The target was the DUF309 domain-containing protein from Bacillaceae, with this sequence: MYPHEYIQYLVHFHGDRDYFECHEILEEYWKKNDPGNKDSIWVGLILLSVSNYHHRRANFNGAKRTLKKAIKIFLLQEKSLKSLRLNQEQLMSLLQQRLDMMEKEIAYNNFDLPIYDSSLIDACKKTASKMGIKRGSESDLMNMDIIHKHLVRDRTSVIEERNRAVKFRKGNK
The starting binder was an antibody Fv, its heavy chain called HC and its light chain LC, each numbered sequentially from its own first residue: VH: EVQLVESGGGLIQPGGSLRLSCAASGLTLSSYLMSWVRQAPGKGLEWVSVIAAGDATLYADSVKGRFTISRDNSKNTLYLQMNSLRAEDTAVYYCARRVGAPGSWGQGTLVTVSS VL: DIQMTQSPSSLSASVGDRVTITCQASQDIDSFLNWYQQKPGKAPKLLIYDASKLQTGVPSRFSGSGSGTDFTFTISSLQPEDIATYYCQQSLDYPYTFGQGTRLEIK

In silico complex, binder last:
């Protein structure tokens, strides 16, 4: 029925608002199942979560640019949105409101995607329960670990590689 | 009550240009997908174009590169810029909230492309 | 592109008759099919969406059924004001496409 990765995406998107995890889940799925397709619905959902990540960090220009790219995909991919039971018109109305917020530099607040299948909502609730995540809970905007997760995790490996390169250049002391 | 009123139709020679307008009241255009649909005299309906959030657009192959859908949200008005007009573009042009969704259609404006 | 074929192209019926119009899609469109009524000189009016859902304000004598490729539109008891051309339209994928229309006349 629905890819498990889509359900996991929805659980993180609505539950703990972990947009970094949203991005990781679908990027892996996209590369495996629809590689190279930059117009894929999975890329659209990835870009949406990246836009929310930027918006929460008050990078309004990054949030706008990313969201506009997602919107173009959602327009092109109406058939895929139907398969995922996301109402395209309600989604477009919602995303226009988000763009207007970003233009006015209004701070991020939580929102939910317009899912119109009760069995999908039930599957999301069951998966969230197994993961210990409350669906529909407001994100704690003061939870810095969630908001900065991309930077904390990825920067450790970048720092380690940079340190190795510096040490190698100085003659293996 | 939702009203959509088209204007700007008329008689034009092949190769000419026209701009159609659709003034909306009772709905905020930026909240919806908005479409142009046309109907040649005595013929069926043909979807032409749609505009969505962030001014994302799609076009029918028959008009791609010649027609441009746009909107001015401050005037709550939808536009269709039609360039390089051909005889087969002769039709009544309707604006509508997204084709296949609940909503109103305008009454249409006639475009006639003839020598 | 998804081709939509309506049948019949025209029909005549008496007030009170049950009227049936069919629509066939060239590929599976699930339930993403709409029915419109167009009276002479007027814009199309949405009657039925998602194959079987009645648009607000539309009389209950109108109904739709079907899924996949085969769809049916029914007027249970024809009224004089139902003189119109009826169109089906798929809403699964762009470009949205319409049937060629069915002209309905009253005897």
């Amino acid at each position: 029925m629905y890819p498990h990765e889509y359900i996991q995406y929805l659980v993180h998107f609505h539950g703990d608002r972990d947009y970094f995890e949203c991005h990781e889940i679908l990027e892996e799925y996209w590369k495996k199942n629809d590689p190279g397709n930059k117009d894929s619905i999975w890329v659209g959902l990835i870009l949406l979560s990246v836009s929310n990540y930027h918006h929460r960090r008050a990078n309004f220009n990054g949030a706008k640019r990313t969201l506009k790219k997602a919107i173009k995909i959602f327009l092109l991919q109406e058939k895929s949105l139907k398969s995922l039971r996301l109402n395209q018109e309600q989604l477009m109305s919602l995303l226009q409101q988000r763009l207007d917020m970003m233009e006015k530099e209004i701070a991020y607040n939580n929102f939910d995607l317009p899912i119109y299948d009760s069995s999908l909502i039930d599957a999301c609730k069951k998966t969230a329960s197994k993961m210990g995540i409350k669906r529909g809970s407001e994100s704690d905007l003061m939870n810095m670990d969630i908001i900065h997760k991309h930077l904390v995790r990825d920067r450790t490996s970048v720092i380690e590689e940079r340190n190795r390169a510096v040490k190698f250049r100085k003659g293996n002391k | 009550e939702v009203q959509l009123v088209e204007s700007g139709g008329g008689l034009i020679q092949p190769g000419g240009s026209l701009r159609l307008s659709c003034a909306a009241s009772g709905l905020t255009l930026s909240s919806y997908l908005m479409s142009w649909v046309r109907q040649a005299p005595g013929k069926g309906l043909e979807w032409v174009s749609v505009i969505a959030a962030g001014d994302a657009t799609l076009y029918a192959d028959s008009v791609k590169g010649r027609f441009t859908i746009s909107r001015d949200n401050s005037k709550n008005t939808l536009y269709l810029q039609m360039n390089s007009l051909r005889a087969e573009d002769t039709a009544v042009y309707y604006c509508a909230r997204r084709v296949g969704a609940p909503g109103s259609w305008g009454q249409g404006t006639l475009v006639t492309v003839s020598s | 592109d998804i081709q939509m074929t309506q049948s019949p192209s025209s029909l005549s019926a008496s007030v009170g008759d049950r009227v049936t119009i069919t629509c066939q899609a060239s590929q599976d469109i699930d339930s993403f099919l709409n029915w419109y009524q167009q009276k002479p000189g007027k814009a199309p009016k949405l009657l039925i969406y998602d194959a079987s859902k009645l648009q607000t304000g539309v009389p209950s004598r109108f109904s739709g059924s079907g899924s996949g490729t085969d769809f049916t539109f029914t007027i249970s008891s024809l009224q004089p004001e139902d003189i119109a051309t009826y169109y089906c339209q798929q809403s699964l994928d762009y470009p949205y496409t319409f049937g060629q229309g069915t002209r309905l006349e009253i005897k």
All structures and all binding outcomes described here were computed by models; none was measured in a laboratory.

The first trial made the substitution Y32F in HC. Y32 sat in CDR-H1, where its aromatic ring packed against E89 of the target. Phenylalanine keeps the ring and drops only the hydroxyl. With Y32F, the binder was predicted to grip the target about as well as the starting design, which therefore stayed the incumbent. F32 still packed against E89 in the model. The hydroxyl had shown no hydrogen bond to the target, which probably explains why its loss cost so little.

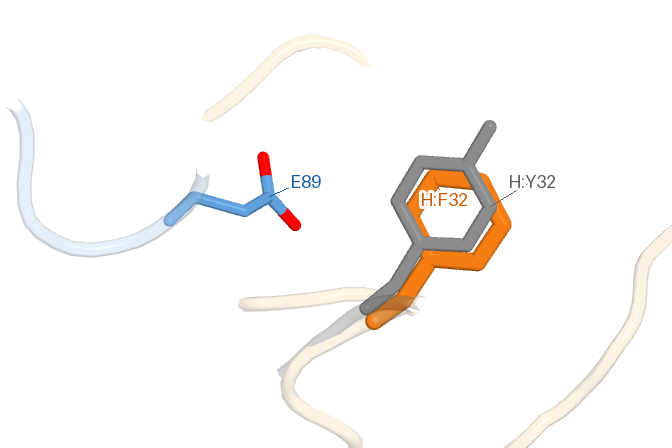
HC Y32F with target residue E89, the old side chain in gray, the new one in orange and the target in blue. Throughout, dashed lines are the polar contacts of just the one model drawn; the description keeps to bonds found in a majority of the models.

The second trial made the substitution D93E in LC. D93 lay in CDR-L3 and packed against K79 of the target, an acidic side chain beside a basic one. Glutamate carries the same negative charge on a side chain one carbon longer. Predicted binding strength for the D93E variant was much higher than for the incumbent, so E93 was carried forward. The contacts did not account for a gain of that size: E93 only lightly touched E78 and K79, and the neighboring LC Y94 no longer packed firmly against E78.

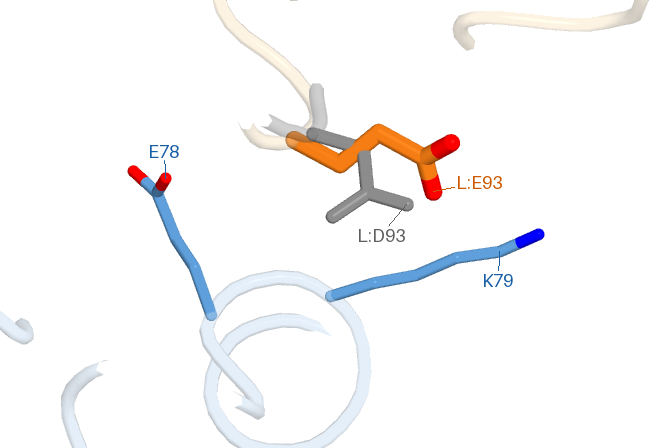
LC D93E with target residues E78 and K79, the old binder laid onto the new pose.

The third trial, now on the E93 background, made the substitution S31G in HC. S31 was a CDR-H1 residue in slight contact with S93 of the target. Glycine removes the small hydroxyl-bearing side chain altogether. S31G vs. the incumbent, in predicted binding, was a tie, and S31 was retained. G31 kept the same slight contact with S93. The serine side chain had apparently contributed little, as would be expected where the contact was so light.

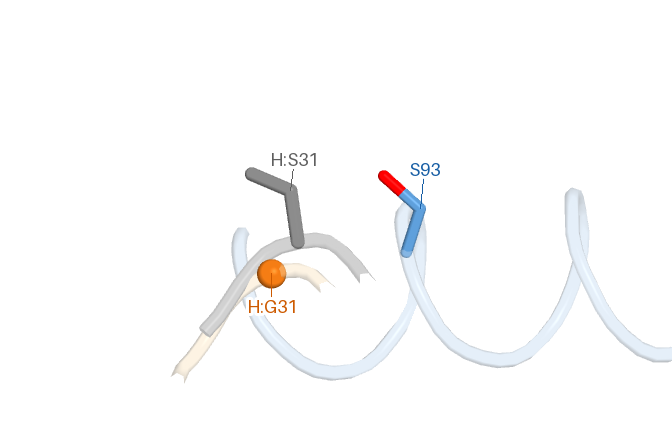
HC S31G with target residue S93.

The fourth trial made the substitution Y94E in LC. Y94, in CDR-L3, made light contact with L75, E78 and Q88 of the target, a group that mixes a greasy, an acidic and a neutral polar side chain. Glutamate replaces the large aromatic ring with a shorter, negatively charged chain. In simulations of the complex, the Y94E variant was predicted to bind far less favorably than the incumbent, and Y94 was kept. The model did not settle on a placement of this variant that could be trusted, so its contacts could not be read. A likely reason for the predicted loss was repulsion between the new negative charge and E78.

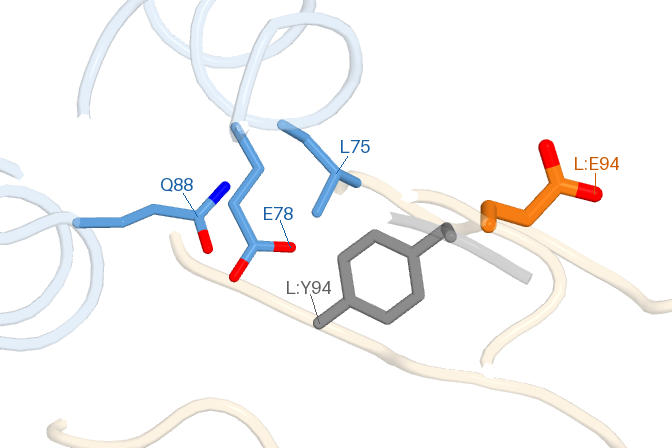
LC Y94E with target residues L75, E78 and Q88.

The fifth trial made the substitution V50T in HC. V50 was at the start of CDR-H2 and lightly touched L75 of the target. Threonine is close to valine in size and shape but exchanges a methyl group for a hydroxyl. The V50T variant was evaluated and predicted to bind more weakly than the incumbent, so V50 stayed. T50 still made a light contact with L75. Since size hardly changed, the added polarity beside a hydrophobic leucine was the probable cause.

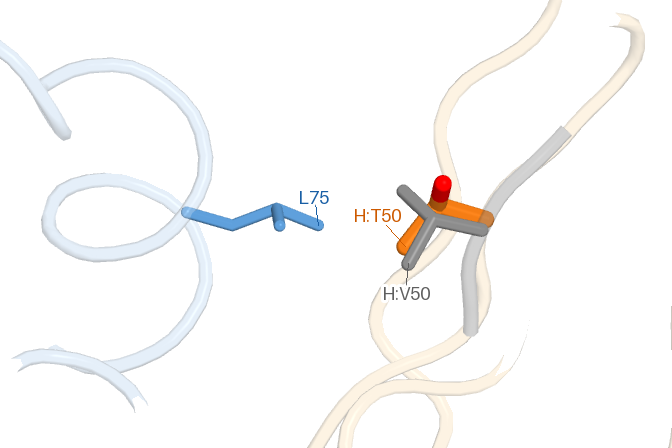
HC V50T with target residue L75.

The sixth trial returned to LC position 93 with the substitution E93N. In the incumbent, E93 lightly touched E78 and K79 of the target. Asparagine is shorter and has no charge, though it remains polar. Predicted affinity for the E93N variant stayed the same, and E93 was retained. N93 packed against K79 in the model. A negative charge at this position was therefore not essential to the prediction. Because asparagine is also about the size of the original aspartate, neither charge nor length alone explained why D93 had ranked so far below E93.

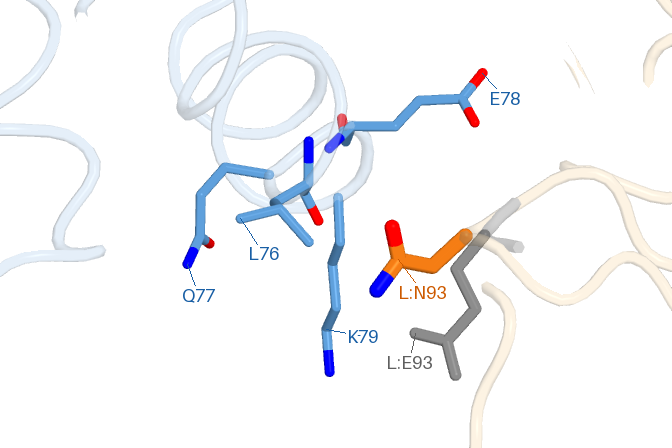
LC E93N with target residues L76, Q77, E78 and K79.

The seventh trial made the substitution G54N in HC. G54 sat in CDR-H2, where its backbone formed a hydrogen bond with Q96 of the target. Glycine has no side chain beyond a hydrogen, whereas asparagine brings a medium-sized polar one. With G54N, the binder was predicted to grip the target far worse, and G54 was kept. No reliable pose emerged for the variant, so the fate of the hydrogen bond could not be judged. The simplest inference was that the loop had little room for a side chain where it met the target.

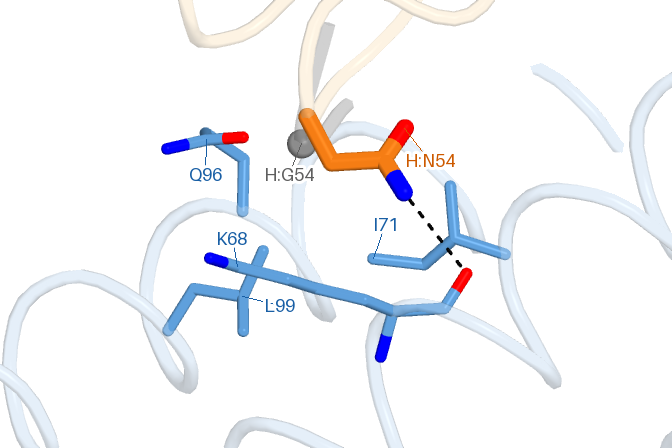
HC G54N with target residues K68, I71, Q96 and L99.

The eighth trial made the substitution S31D in HC, at the CDR-H1 position tested earlier with glycine. S31 again made only a slight contact with S93 of the target. Aspartate is somewhat larger than serine and adds a full negative charge. Predicted binding strength for the S31D variant was lower than for the incumbent, which kept S31. D31 touched S93 as lightly as serine had, so the contacts themselves did not show the cause. The new charge had no basic partner among them, which may have made it a burden.

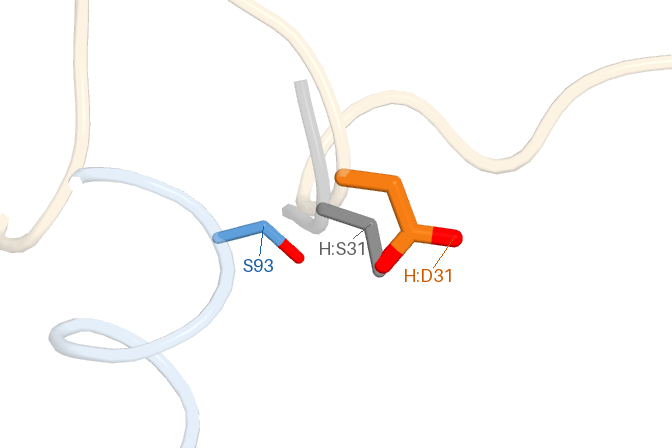
HC S31D with target residue S93.

The ninth trial repeated the substitution Y32F in HC, this time with E93 in LC. Y32 packed against E89 of the target, as it had in the starting design. The change again amounted to losing one hydroxyl. Y32F vs. the incumbent, in predicted binding, was a tie, and Y32 remained in place. F32 made a lighter contact with E89 than tyrosine did. The weaker packing carried no visible penalty, which suggested that this contact added little to the predicted affinity.

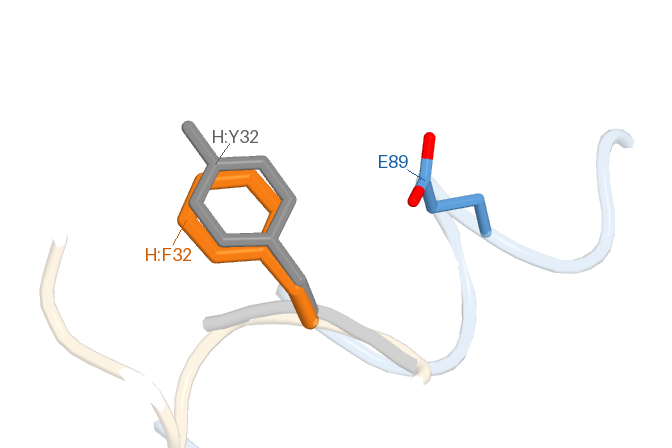
HC Y32F, on the background carrying LC E93, with target residue E89.

The tenth trial made the substitution L58V in HC. L58 lay toward the end of CDR-H2 and packed against both L75 and L76 of the target, a wholly hydrophobic cluster. Valine is also hydrophobic but is one carbon smaller. In simulations of the complex, the L58V variant was predicted to bind less favorably than the incumbent, and L58 was kept. V58 still packed against L75 but no longer against L76. The shorter side chain probably covered less of the greasy surface.

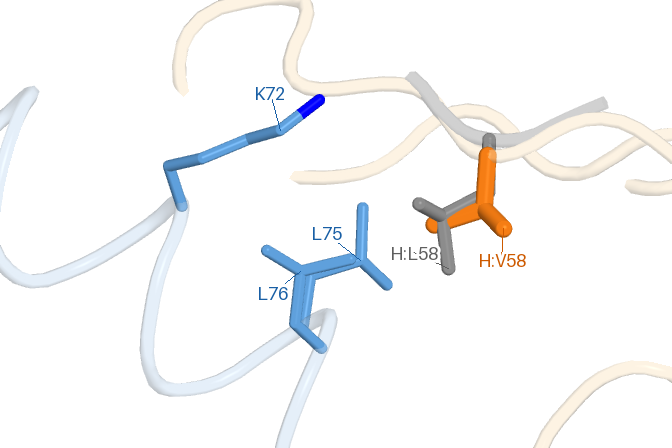
HC L58V with target residues K72, L75 and L76.

The eleventh trial made the substitution Y32V in HC. Y32 packed its ring against E89 of the target, and valine removes the aromatic ring as well as the hydroxyl. The Y32V variant was evaluated and predicted to bind as strongly as the incumbent, which was left unchanged. V32 held no steady contact with the target. Taken with the two phenylalanine results, this implied that the packing on E89 was dispensable in the model, perhaps because an aromatic ring gains little from an acidic neighbor.

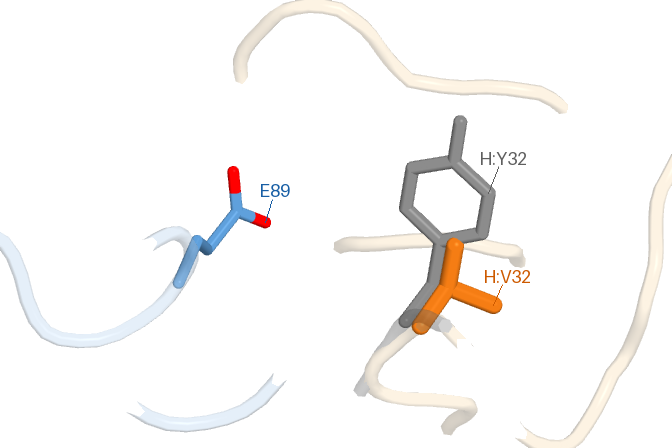
HC Y32V with target residue E89.

The twelfth trial made the substitution G54I in HC. G54 still offered its backbone hydrogen bond to Q96 of the target. Isoleucine is bulky, branched and hydrophobic, unlike the polar asparagine tried there before. Predicted affinity for the G54I variant went down sharply, and G54 stayed. Once more the model gave no dependable pose from which to read contacts. Because a polar and a hydrophobic side chain had both fared badly in the predictions, bulk was the more plausible problem than polarity.

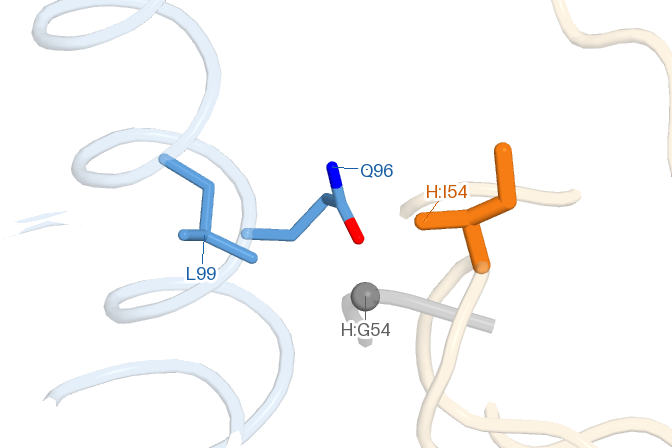
HC G54I with target residues Q96 and L99.

The thirteenth trial made the substitution Y94R in LC. Y94 made its light contacts with L75, E78 and Q88 of the target. Arginine is long, flexible and positively charged, the opposite in charge to the glutamate tested at this position earlier. With Y94R, the binder was predicted to grip the target better, and R94 joined E93 in the incumbent. R94 formed a salt bridge with E78 and a hydrogen bond with Q88. Attraction between opposite charges probably helped, in keeping with the poor result for glutamate.

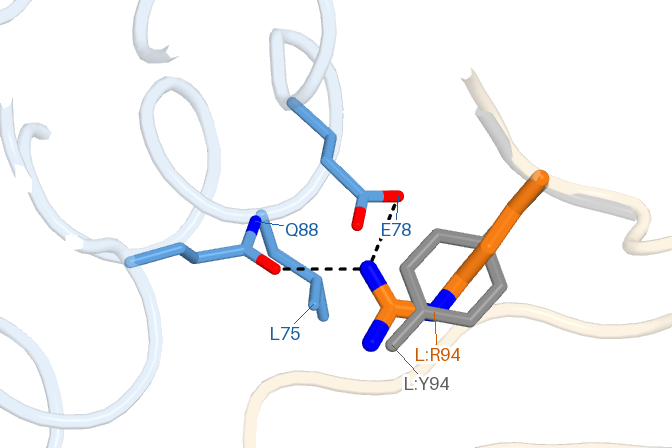
LC Y94R with target residues L75, E78 and Q88.

The fourteenth trial made the substitution F32Y in LC, on the background carrying both E93 and R94. F32 sat in CDR-L1 and packed against K82 of the target. Tyrosine keeps the aromatic ring and adds a hydroxyl. Predicted binding strength for the F32Y variant was level with that of the incumbent, and F32 was retained. Y32 packed against K82 as before, while the salt bridge between HC R97 and target E89 was absent from this model. Keeping the ring probably preserved the local contact; why the lost salt bridge carried no net cost in the prediction was unclear.

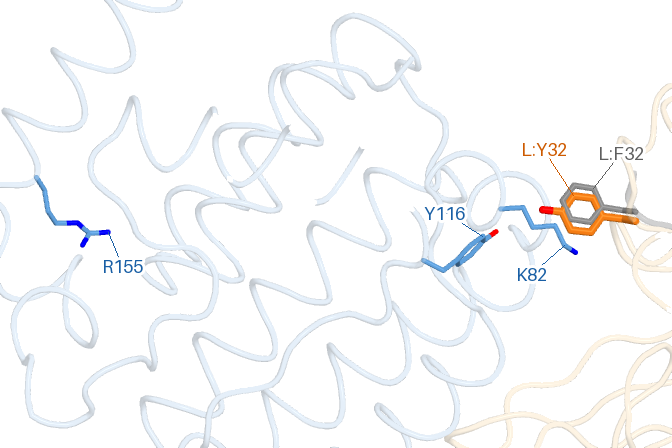
LC F32Y with target residues K82, Y116 and R155.

The best design overall was thus the starting Fv with D93E and Y94R in LC, predicted to bind far better than the start: VH: EVQLVESGGGLIQPGGSLRLSCAASGLTLSSYLMSWVRQAPGKGLEWVSVIAAGDATLYADSVKGRFTISRDNSKNTLYLQMNSLRAEDTAVYYCARRVGAPGSWGQGTLVTVSS VL: DIQMTQSPSSLSASVGDRVTITCQASQDIDSFLNWYQQKPGKAPKLLIYDASKLQTGVPSRFSGSGSGTDFTFTISSLQPEDIATYYCQQSLERPYTFGQGTRLEIK

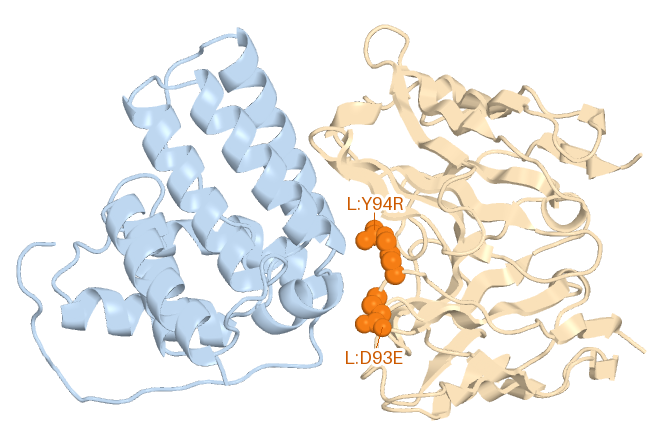
The whole final complex, with the target in pale blue, the binder in pale orange and the side chains that differ from the start as orange spheres.

Taken together, the predictions favored a binder that matched a helical surface of leucines interspersed with charged residues. CDR-H2 of HC carried the hydrophobic part. Position 58 favored leucine over the smaller valine, position 50 favored valine over the polar threonine, and position 54 favored glycine, with larger side chains to be avoided. In CDR-H1, position 31 favored a small uncharged residue over aspartate, while position 32 tolerated tyrosine, phenylalanine or valine. In LC, position 94 favored a basic side chain facing E78, with an acidic one to be avoided. Position 93 favored glutamate or asparagine over aspartate, for reasons the contacts left open, and position 32 accepted either aromatic residue tried. HC R97 and R98 and LC Y96 also engaged E89 or E78 in the final model, but they were never varied, so their importance remained an inference from contacts alone.